# Mutating a minibinder against aspartate kinase

The target is aspartate kinase from Pseudomonadota: MAGAAGRRLSGETDLVTLIAAMRPVLHAARYRFETGHAAPPDAFAIIHEDEATTIIAPAPDGNWARISLSVHSSLSAVGLSAAIAKALADRGISANIVAGYYHDHIFVQWDKRHEAMSALHILSETKS

The starting minibinder: MILRYEAEDAYATVYKDKGKWYVKVRPKDKKESFVMKFKSLKKAKEFVEVEYAGLFKLVKKEEV

Predicted starting complex, target first:
């Protein structure tokens, strides 16, 4: 039997529960999106596209911040990404959402990171 | 009581007003502040301490 971590395939699907429990965590590192480079060992994501490979990795001069949602959402869940994207878009914040197996990760422009954290908190309070 | 935190690029203040707890985050390089309401001191502290992954350090505690 899998432990608590092994329940990630069944993850939470109820939208109200997901929003109330999403608990965003702002990471300290700056990130950069690049193409055509060998991926560094600390790359966050490597995405093979027809044109080239996209690499998302920590970078001291990067212009992106990463916010991870602590909740484990099901890959089949409906609405969480839409709610997050809408809350950020209402404030003029571009959101680049990457769905990990365990958690969703949101990349926002570095100078918008504090406003994004506030927006996500307000979203979680209005649905709880 | 007022809790004052500092990170490299921002200040955060936890305070109580009219029975509710608030966090004010003020980026050092901007005039704009973000004020958020919380149901408890515990939740307000979790936002500053845990959700900011240790970036904020407590620098002053004021009794009011």
């Amino acid at each position: 039997m899998a432990g608590a971590a092994g329940r990630r395939l069944s993850g939470e699907t109820d939208l109200v529960t997901l929003i109330a429990a999403m608990r965003p965590v702002l990471h300290a590192a700056r990130y950069r999106f690049e193409t055509g480079h060998a991926a560094p060992p600390d790359a966050f994501a490597i995405i093979h596209e027809d044109e080239a490979t996209t690499i998302i990795a920590p970078a001291p001069d990067g212009n992106w911040a990463r916010i991870s949602l602590s909740v484990h959402s099901s890959l089949s869940a409906v609405g969480l990404s839409a709610a997050i994207a809408k809350a950020l878009a209402d404030r003029g914040i571009s959101a680049n959402i990457v769905a990990g197996y365990y958690h969703d990760h949101i990349f926002v422009q570095w100078d918008k990171r504090h406003e994004a954290m506030s927006a996500l908190h307000i979203l979680s309070e209005t649905k709880s | 009581m007022i809790l004052r935190y500092e990170a490299e690029d921002a200040y955060a203040t936890v305070y109580k007003d009219k029975g509710k707890w608030y966090v004010k985050v003020r980026p050092k390089d901007k005039k704009e502040s973000f004020v958020m309401k919380f149901k408890s001191l515990k939740k307000a502290k979790e936002f500053v301490e845990v959700e900011y992954a240790g970036l904020f350090k407590l620098v002053k505690k004021e009794e009011v």

All structures and outcomes here are predicted by a model, and none has been tested in an experiment.

## A10M/M36Y/K37Y

Is A10M/M36Y/K37Y a gain, a loss or a wash against the reference, the best design so far?

A large predicted loss, so the starting design remains the reference. There, binder M36 rests against target S118 and H121, K37 makes a backbone hydrogen bond to H121, and A10 grazes target H114. The candidate cannot be placed reliably on the target, so its contacts offer no explanation.

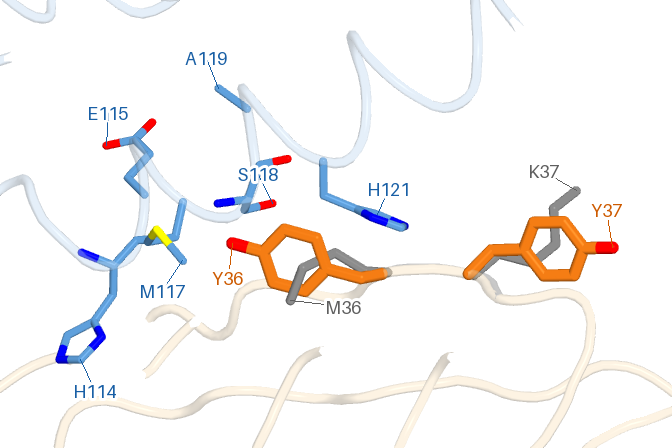
M36Y/K37Y overlaid on the reference pose near target S118 and H121, with old side chains gray, new ones orange and target residues blue. The close-ups each come from a single predicted structure, whose polar contacts are dashed; the text follows the consensus of the predictions, so the two can differ.

## P27N/A53L

Could P27N/A53L give the binder a tighter hold?

No, the predicted hold is looser. In a binder loop, L53 lies against target V25, L26 and H27, a stretch that alanine only skims. On binder strand 3, however, N27 nearly loses proline's contact with target H114. That loss may outweigh the added packing, even though binder A10 now meets H114.

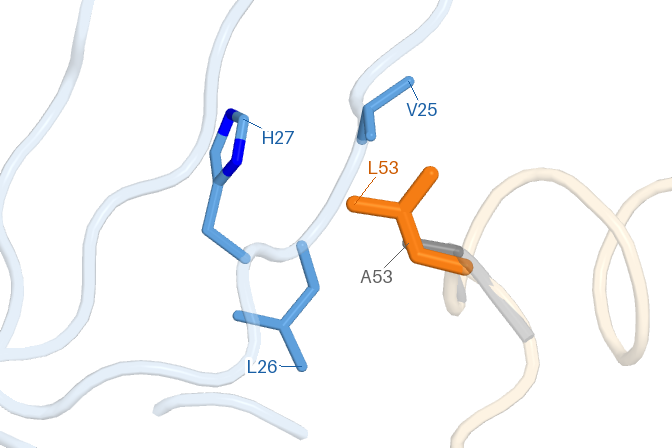
A53L beside target V25, L26 and H27.

## F38S/F47S

Does F38S/F47S retain, exceed or fall short of the reference's binding?

It is predicted to fall far short. Binder F38 on strand 4 covers target H121, and F47 on the binder's helix covers target M117. The serines hardly reach the target, and the hydrogen bonds from binder K37 and Y52 disappear. A new one from binder E51 to H121 apparently cannot replace so much nonpolar surface.

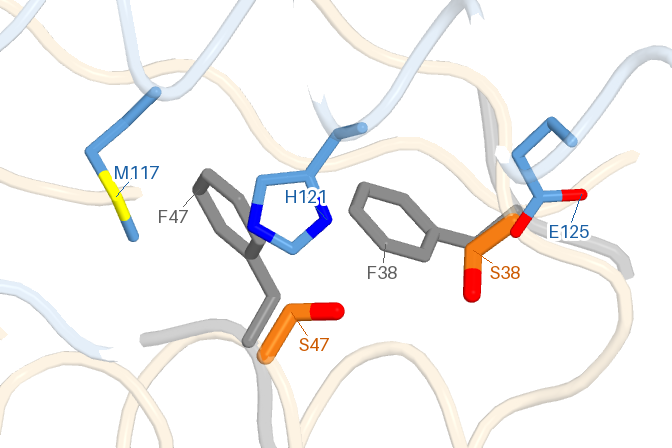
F38S/F47S with target M117, H121 and E125.

## K39T/E51W/A53Y

Would K39T/E51W/A53Y be expected to raise or lower binding?

Lower it, most likely by a lot. Binder W51 keeps glutamate's contacts with target R23, P24 and L26 and adds M117 and H121. Binder Y53 leans on target V25 and H27, while T39 gives up lysine's faint contact with target E125 and S128. These mostly richer contacts do not explain the result.

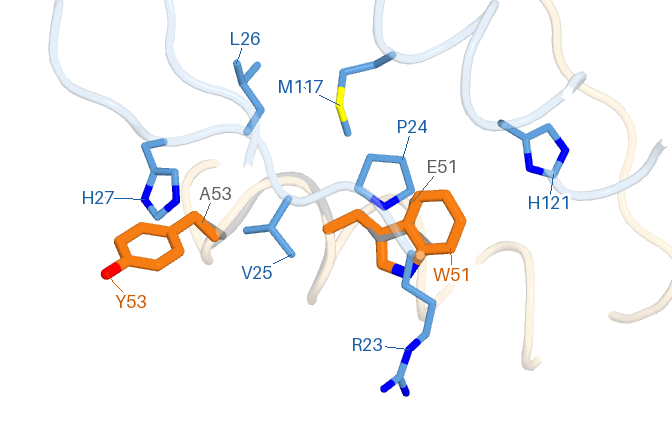
E51W/A53Y with target R23 through H27, M117 and H121.

## P27N/F38K

Would you keep P27N/F38K or drop it?

Drop it; predicted binding suffers badly. Binder P27 and F38 normally sit against target H114 and H121, respectively. No dependable pose emerges for the candidate, so it is only an inference that asparagine and lysine make poorer partners for these histidine rings.

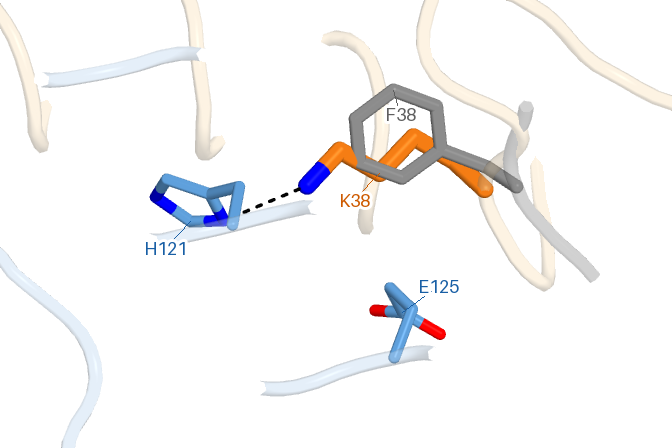
F38K near target H121 and E125.

## P27E/Y52D

Is there any binding benefit from P27E/Y52D?

None; the pair is a major predicted liability. Y52, on the binder's helix, nestles against target L26, H114 and M117 and hydrogen-bonds to H114. Aspartate keeps a hydrogen bond but loses the packing. Since binder E27 still meets H114, the missing ring is a plausible cause, despite new contacts from binder A53.

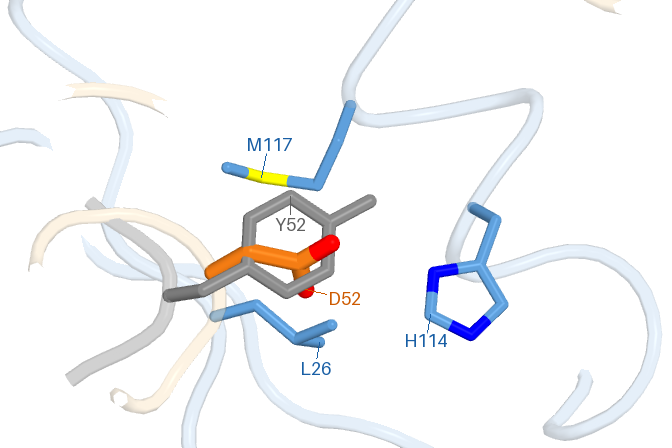
Y52D facing target L26, H114 and M117.

## F34M/F47P/V50P

A quick check on F34M/F47P/V50P: gain, loss or wash?

A heavy computed loss, with no trustworthy pose. In the reference, binder F34 lies across target H114, E115 and S118, while F47 meets target M117 and V50 brushes target V25. Proline lacks the backbone NH that helical hydrogen bonding needs, so P47 and P50 may disrupt the binder's helix.

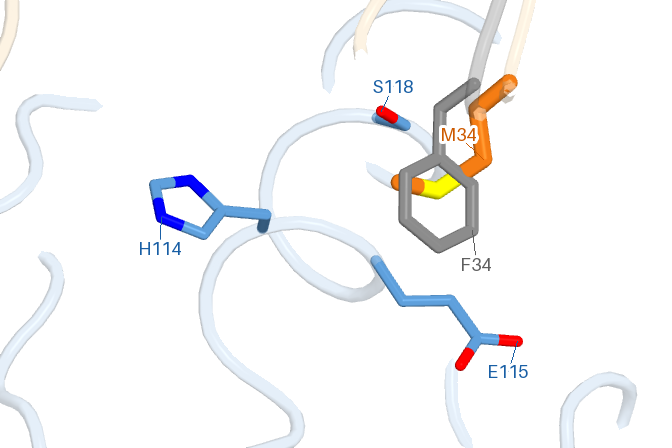
F34M near target H114, E115 and S118.

## D9G/P27I/A53R

Could D9G/P27I/A53R tighten the binder's grip?

No, the modelled grip is much looser. Glycine removes the carboxylate with which binder loop residue D9 forms a salt bridge to target R113. The other mutations alter binder P27, against target H114, and A53, near target V25 and L26. Losing the charge may matter, but the pose is too uncertain to tell.

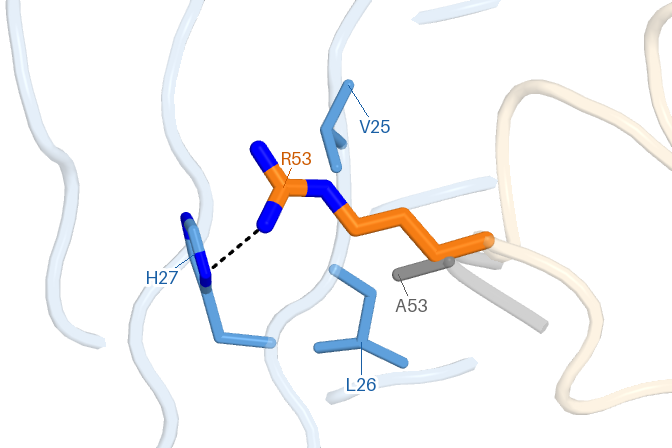
A53R near target V25, L26 and H27.

## V25I/E51Y/Y52S

Does V25I/E51Y/Y52S match, exceed or fall short of the reference?

Its predicted binding falls far short. Binder I25 still meets target H114, and Y51 takes over the old tyrosine's contacts with target L26, H114 and M117, which S52 largely abandons. But position 51 leaves target R23 and P24, and binder F47 and L55 leave target M117 and A28. Moving the ring seems to cost its neighbors their packing.

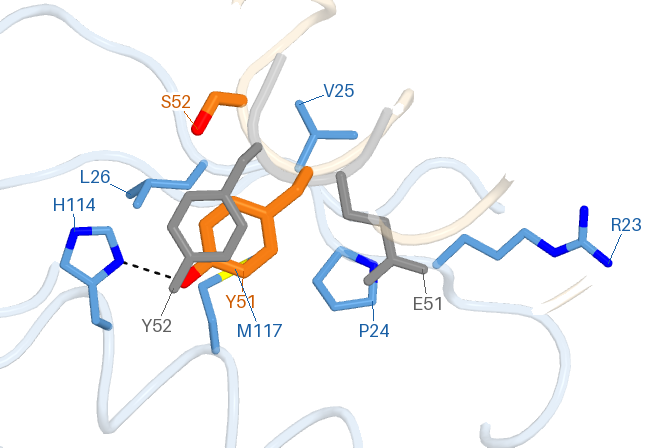
E51Y/Y52S with target R23 through L26, H114 and M117.

## R4H/F34V

Relative to the reference, should R4H/F34V raise or lower binding?

Lower it, according to the prediction. Binder position 4, on strand 1, has no lasting target contact with either residue. On strand 4, V34 still touches target H114 and E115 but no longer reaches S118. The smaller side chain is the likelier cause, though an indirect effect of R4H remains possible.

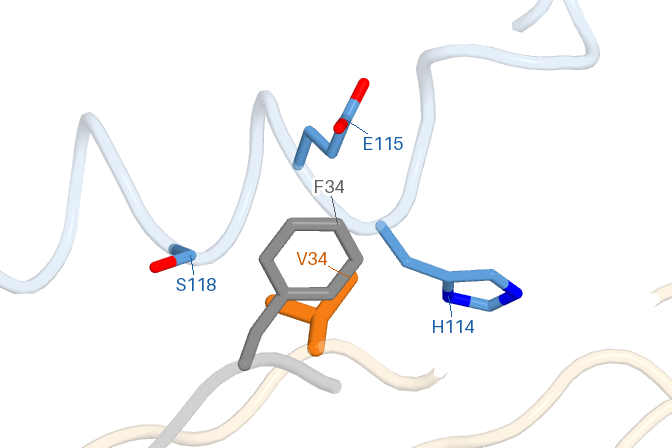
F34V beside target H114, E115 and S118.

## M36T/K39R/L55I

Is M36T/K39R/L55I one to keep or to drop?

Keep it; predicted binding improves, and this candidate becomes the reference. Binder T36 stays against target H121 and hydrogen-bonds to S118, which methionine merely touches. Binder R39 turns a glancing contact with target E125 into a salt bridge, and I55 meets target L26 as well as A28. Any of these could help, and together they apparently outweigh binder P27 slipping off target H114.

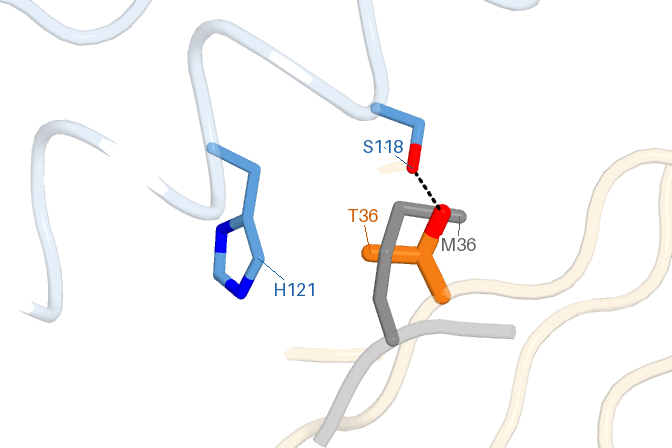
M36T beside target S118 and H121.

## E51Y/I55K

Does E51Y/I55K bring any binding benefit?

None; it is a serious liability in the model. Binder Y51 turns from target R23 and P24 toward H114, M117 and H121, while K55 loses isoleucine's contact with target L26. The binder shifts, and its T36 and K37 lose their hydrogen bonds to target S118 and H121. The new contacts may come at strand 4's expense.

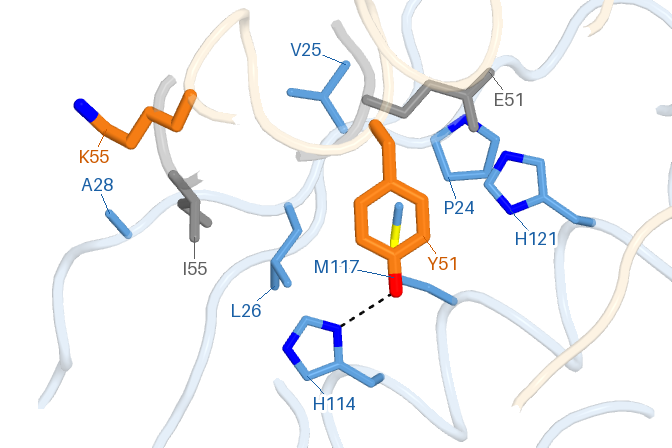
E51Y/I55K with target L26, A28, H114, M117 and H121.

## F38T/R39N/E51W

Gain, loss or wash for F38T/R39N/E51W?

A predicted wash, so the reference stands. Binder T38 trades packing on target H121 for a hydrogen bond to E125, and N39 replaces the salt bridge to E125 with a backbone hydrogen bond. Binder W51 spreads onto target M117, L120, H121 and S124. Gains and losses may cancel, but E51W also appears in a much poorer candidate, so its own worth is unclear.

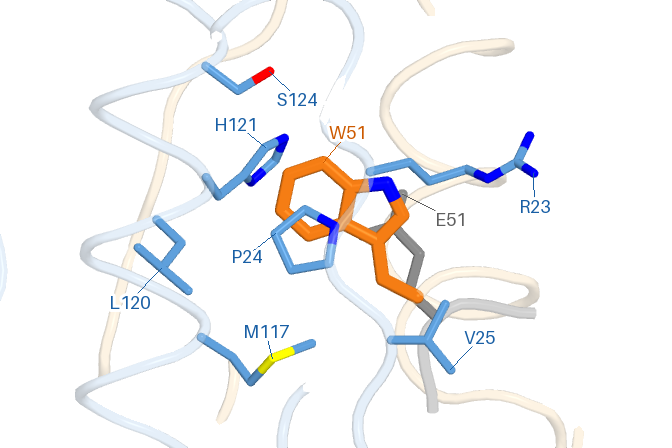
E51W with target R23, P24, M117, L120, H121 and S124.

## F38V/R39Q/Y52W

Could F38V/R39Q/Y52W hold the target more tightly?

No, a far looser hold is predicted. Binder W52 preserves the packing on target L26, H114 and M117 but lacks tyrosine's hydrogen bond. Binder V38 loses target H121, Q39 cannot form the salt bridge with target E125, and T36 and K37 lose their hydrogen bonds. The damage may be spread across all these sites.

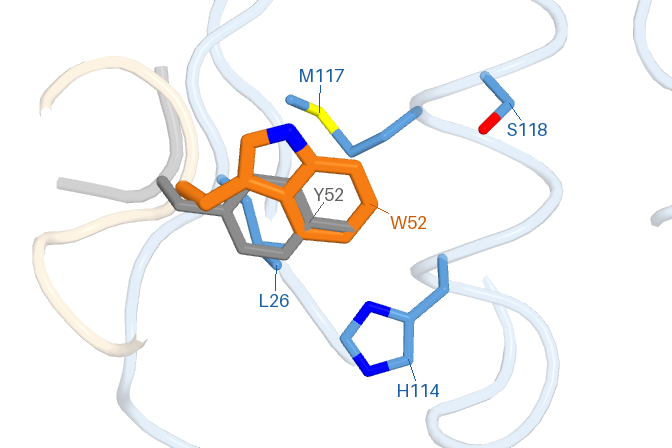
Y52W with target L26, H114, M117 and S118.

## D9M/V25Q/Y52T

Does D9M/V25Q/Y52T retain the reference's binding, exceed it or fall short?

It falls short by a wide computed margin, and no convincing complex emerges. The mutations remove the binder's charge partner for target R113, put a polar group where binder V25 meets target H114, and delete the ring of binder Y52. Disturbing so much around H114 is probably costly.

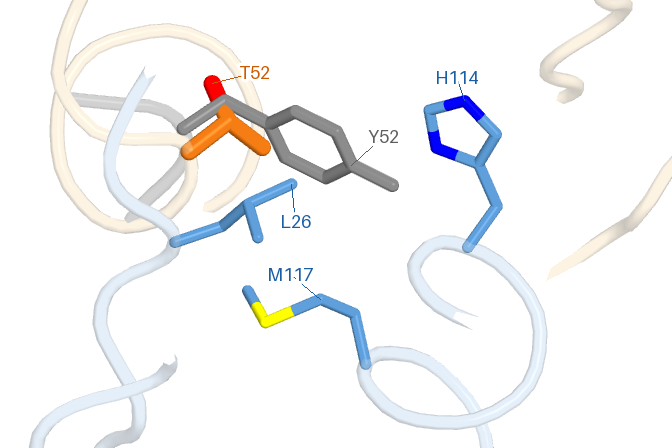
Y52T overlaid on the reference pose near target L26, H114 and M117.

## F34S/T36M/F47R

Should F34S/T36M/F47R be expected to raise binding or lower it?

Most likely lower it, and sharply. Binder S34 loses the ring's contacts with target H114 and E115. Binder M36 reaches target H121, I122 and E125 but forfeits the hydrogen bond to S118, while R47 leaves target M117 and hydrogen-bonds to H121. The new contacts seem a poor exchange for the aromatic packing.

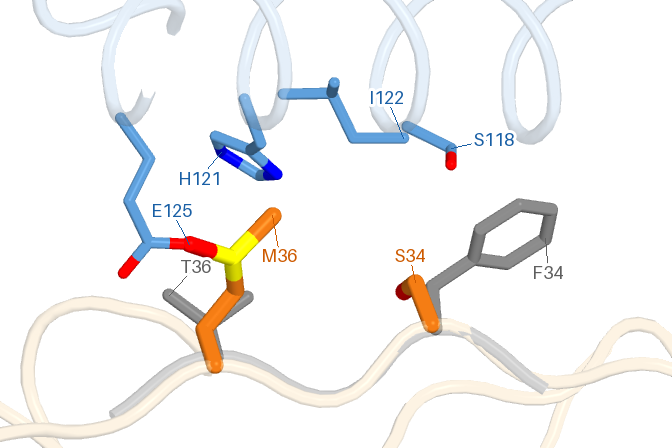
F34S/T36M near target S118, H121, I122 and E125, with the reference binder overlaid on the new pose.

## K30Y/F47Y

Would you keep or drop K30Y/F47Y?

Either way; predicted binding hardly shifts, and the reference is unchanged. Binder loop position 30 only brushes target D111 with either residue. Binder Y47 stays on target M117 and exchanges contact with H121 for a hydrogen bond to the backbone of S118. Preserving the ring probably explains the tolerance.

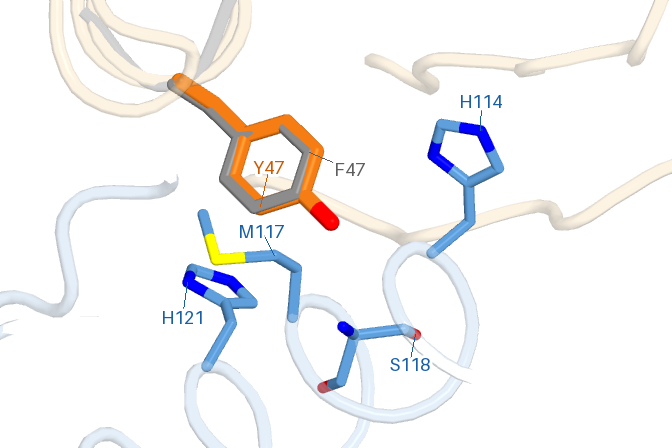
F47Y with target H114, M117, S118 and H121.

## F34Y/I55W

Any binding benefit from F34Y/I55W?

None; the predicted penalty is large. Binder Y34 keeps its contacts with target H114 and E115. Binder W55 hydrogen-bonds to the backbone of target L26 and extends to H27, W110, R113 and H114. Elsewhere, binder R39 loses its salt bridge to target E125. The added bulk may strain the fit, but the contacts do not clearly explain so large a drop.

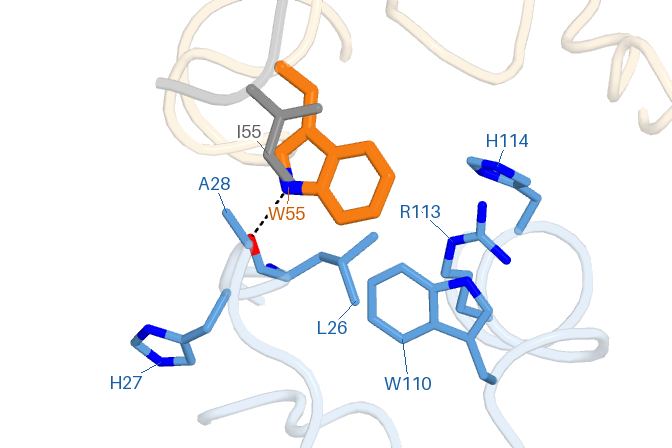
I55W with target L26 through A28, W110, R113 and H114.

## A10D/I55Q

Does A10D/I55Q come out as a gain, a loss or a wash?

A predicted gain, making this candidate the reference. On binder strand 2, where alanine only grazes target H114, D10 rests against it, hydrogen-bonds to it and takes over the salt bridge to target R113 from binder D9. Binder Q55 stays on target A28 and swaps packing on L26 for a hydrogen bond to its backbone. Binder P27 also regains H114. Both new side chains find suitable polar partners, though neither mutation is tried alone.

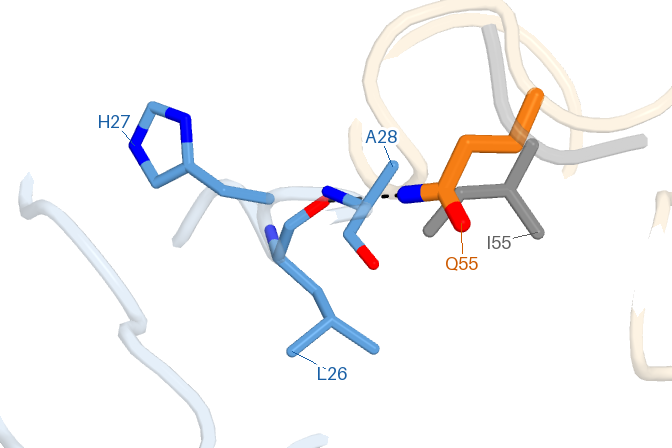
I55Q beside target L26, H27 and A28.

## The resulting design and what the target wants

The best design carries A10D/M36T/K39R/L55Q and is predicted to bind far better than the start: MILRYEAEDDYATVYKDKGKWYVKVRPKDKKESFVTKFRSLKKAKEFVEVEYAGQFKLVKKEEV

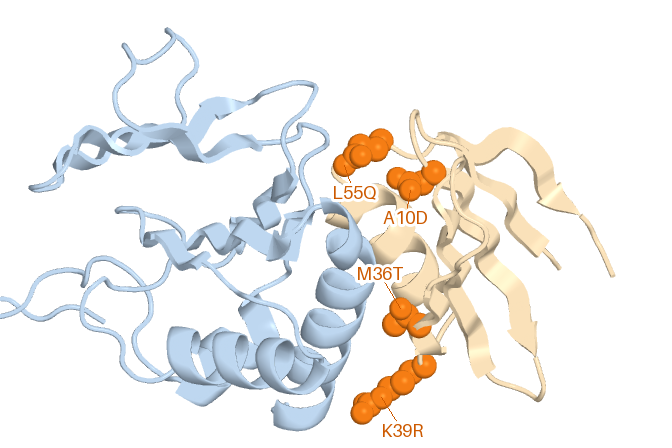
The final complex, with the target pale blue, the binder pale orange and side chains that differ from the start as orange spheres.

The predictions favor aromatic packing along the target helix bearing H114, M117 and H121. On the binder, that means tyrosine at 52, phenylalanine at 34, and phenylalanine or tyrosine at 47, with V25 and P27 against target H114. Binder F38 covers target H121, although threonine is tolerated there in one combination. Binder E51 pairs its backbone with target L26 and, in the final design, joins binder E46 in salt bridges to target R23.

Around this core, the predictions favor polar binder residues with specific target partners: aspartate at 10 for R113 and H114, threonine at 36 for S118, arginine at 39 for E125, and glutamine at 55 for the L26 backbone. These mutations arrive in groups, so their individual contributions are inferred.

The predictions disfavor replacing binder Y52, shrinking F34 or F47, putting proline in the helix, or placing tyrosine at 51. Candidates with bulkier residues at binder position 51, 53 or 55 often touch more of the target there, yet none is predicted to bind better.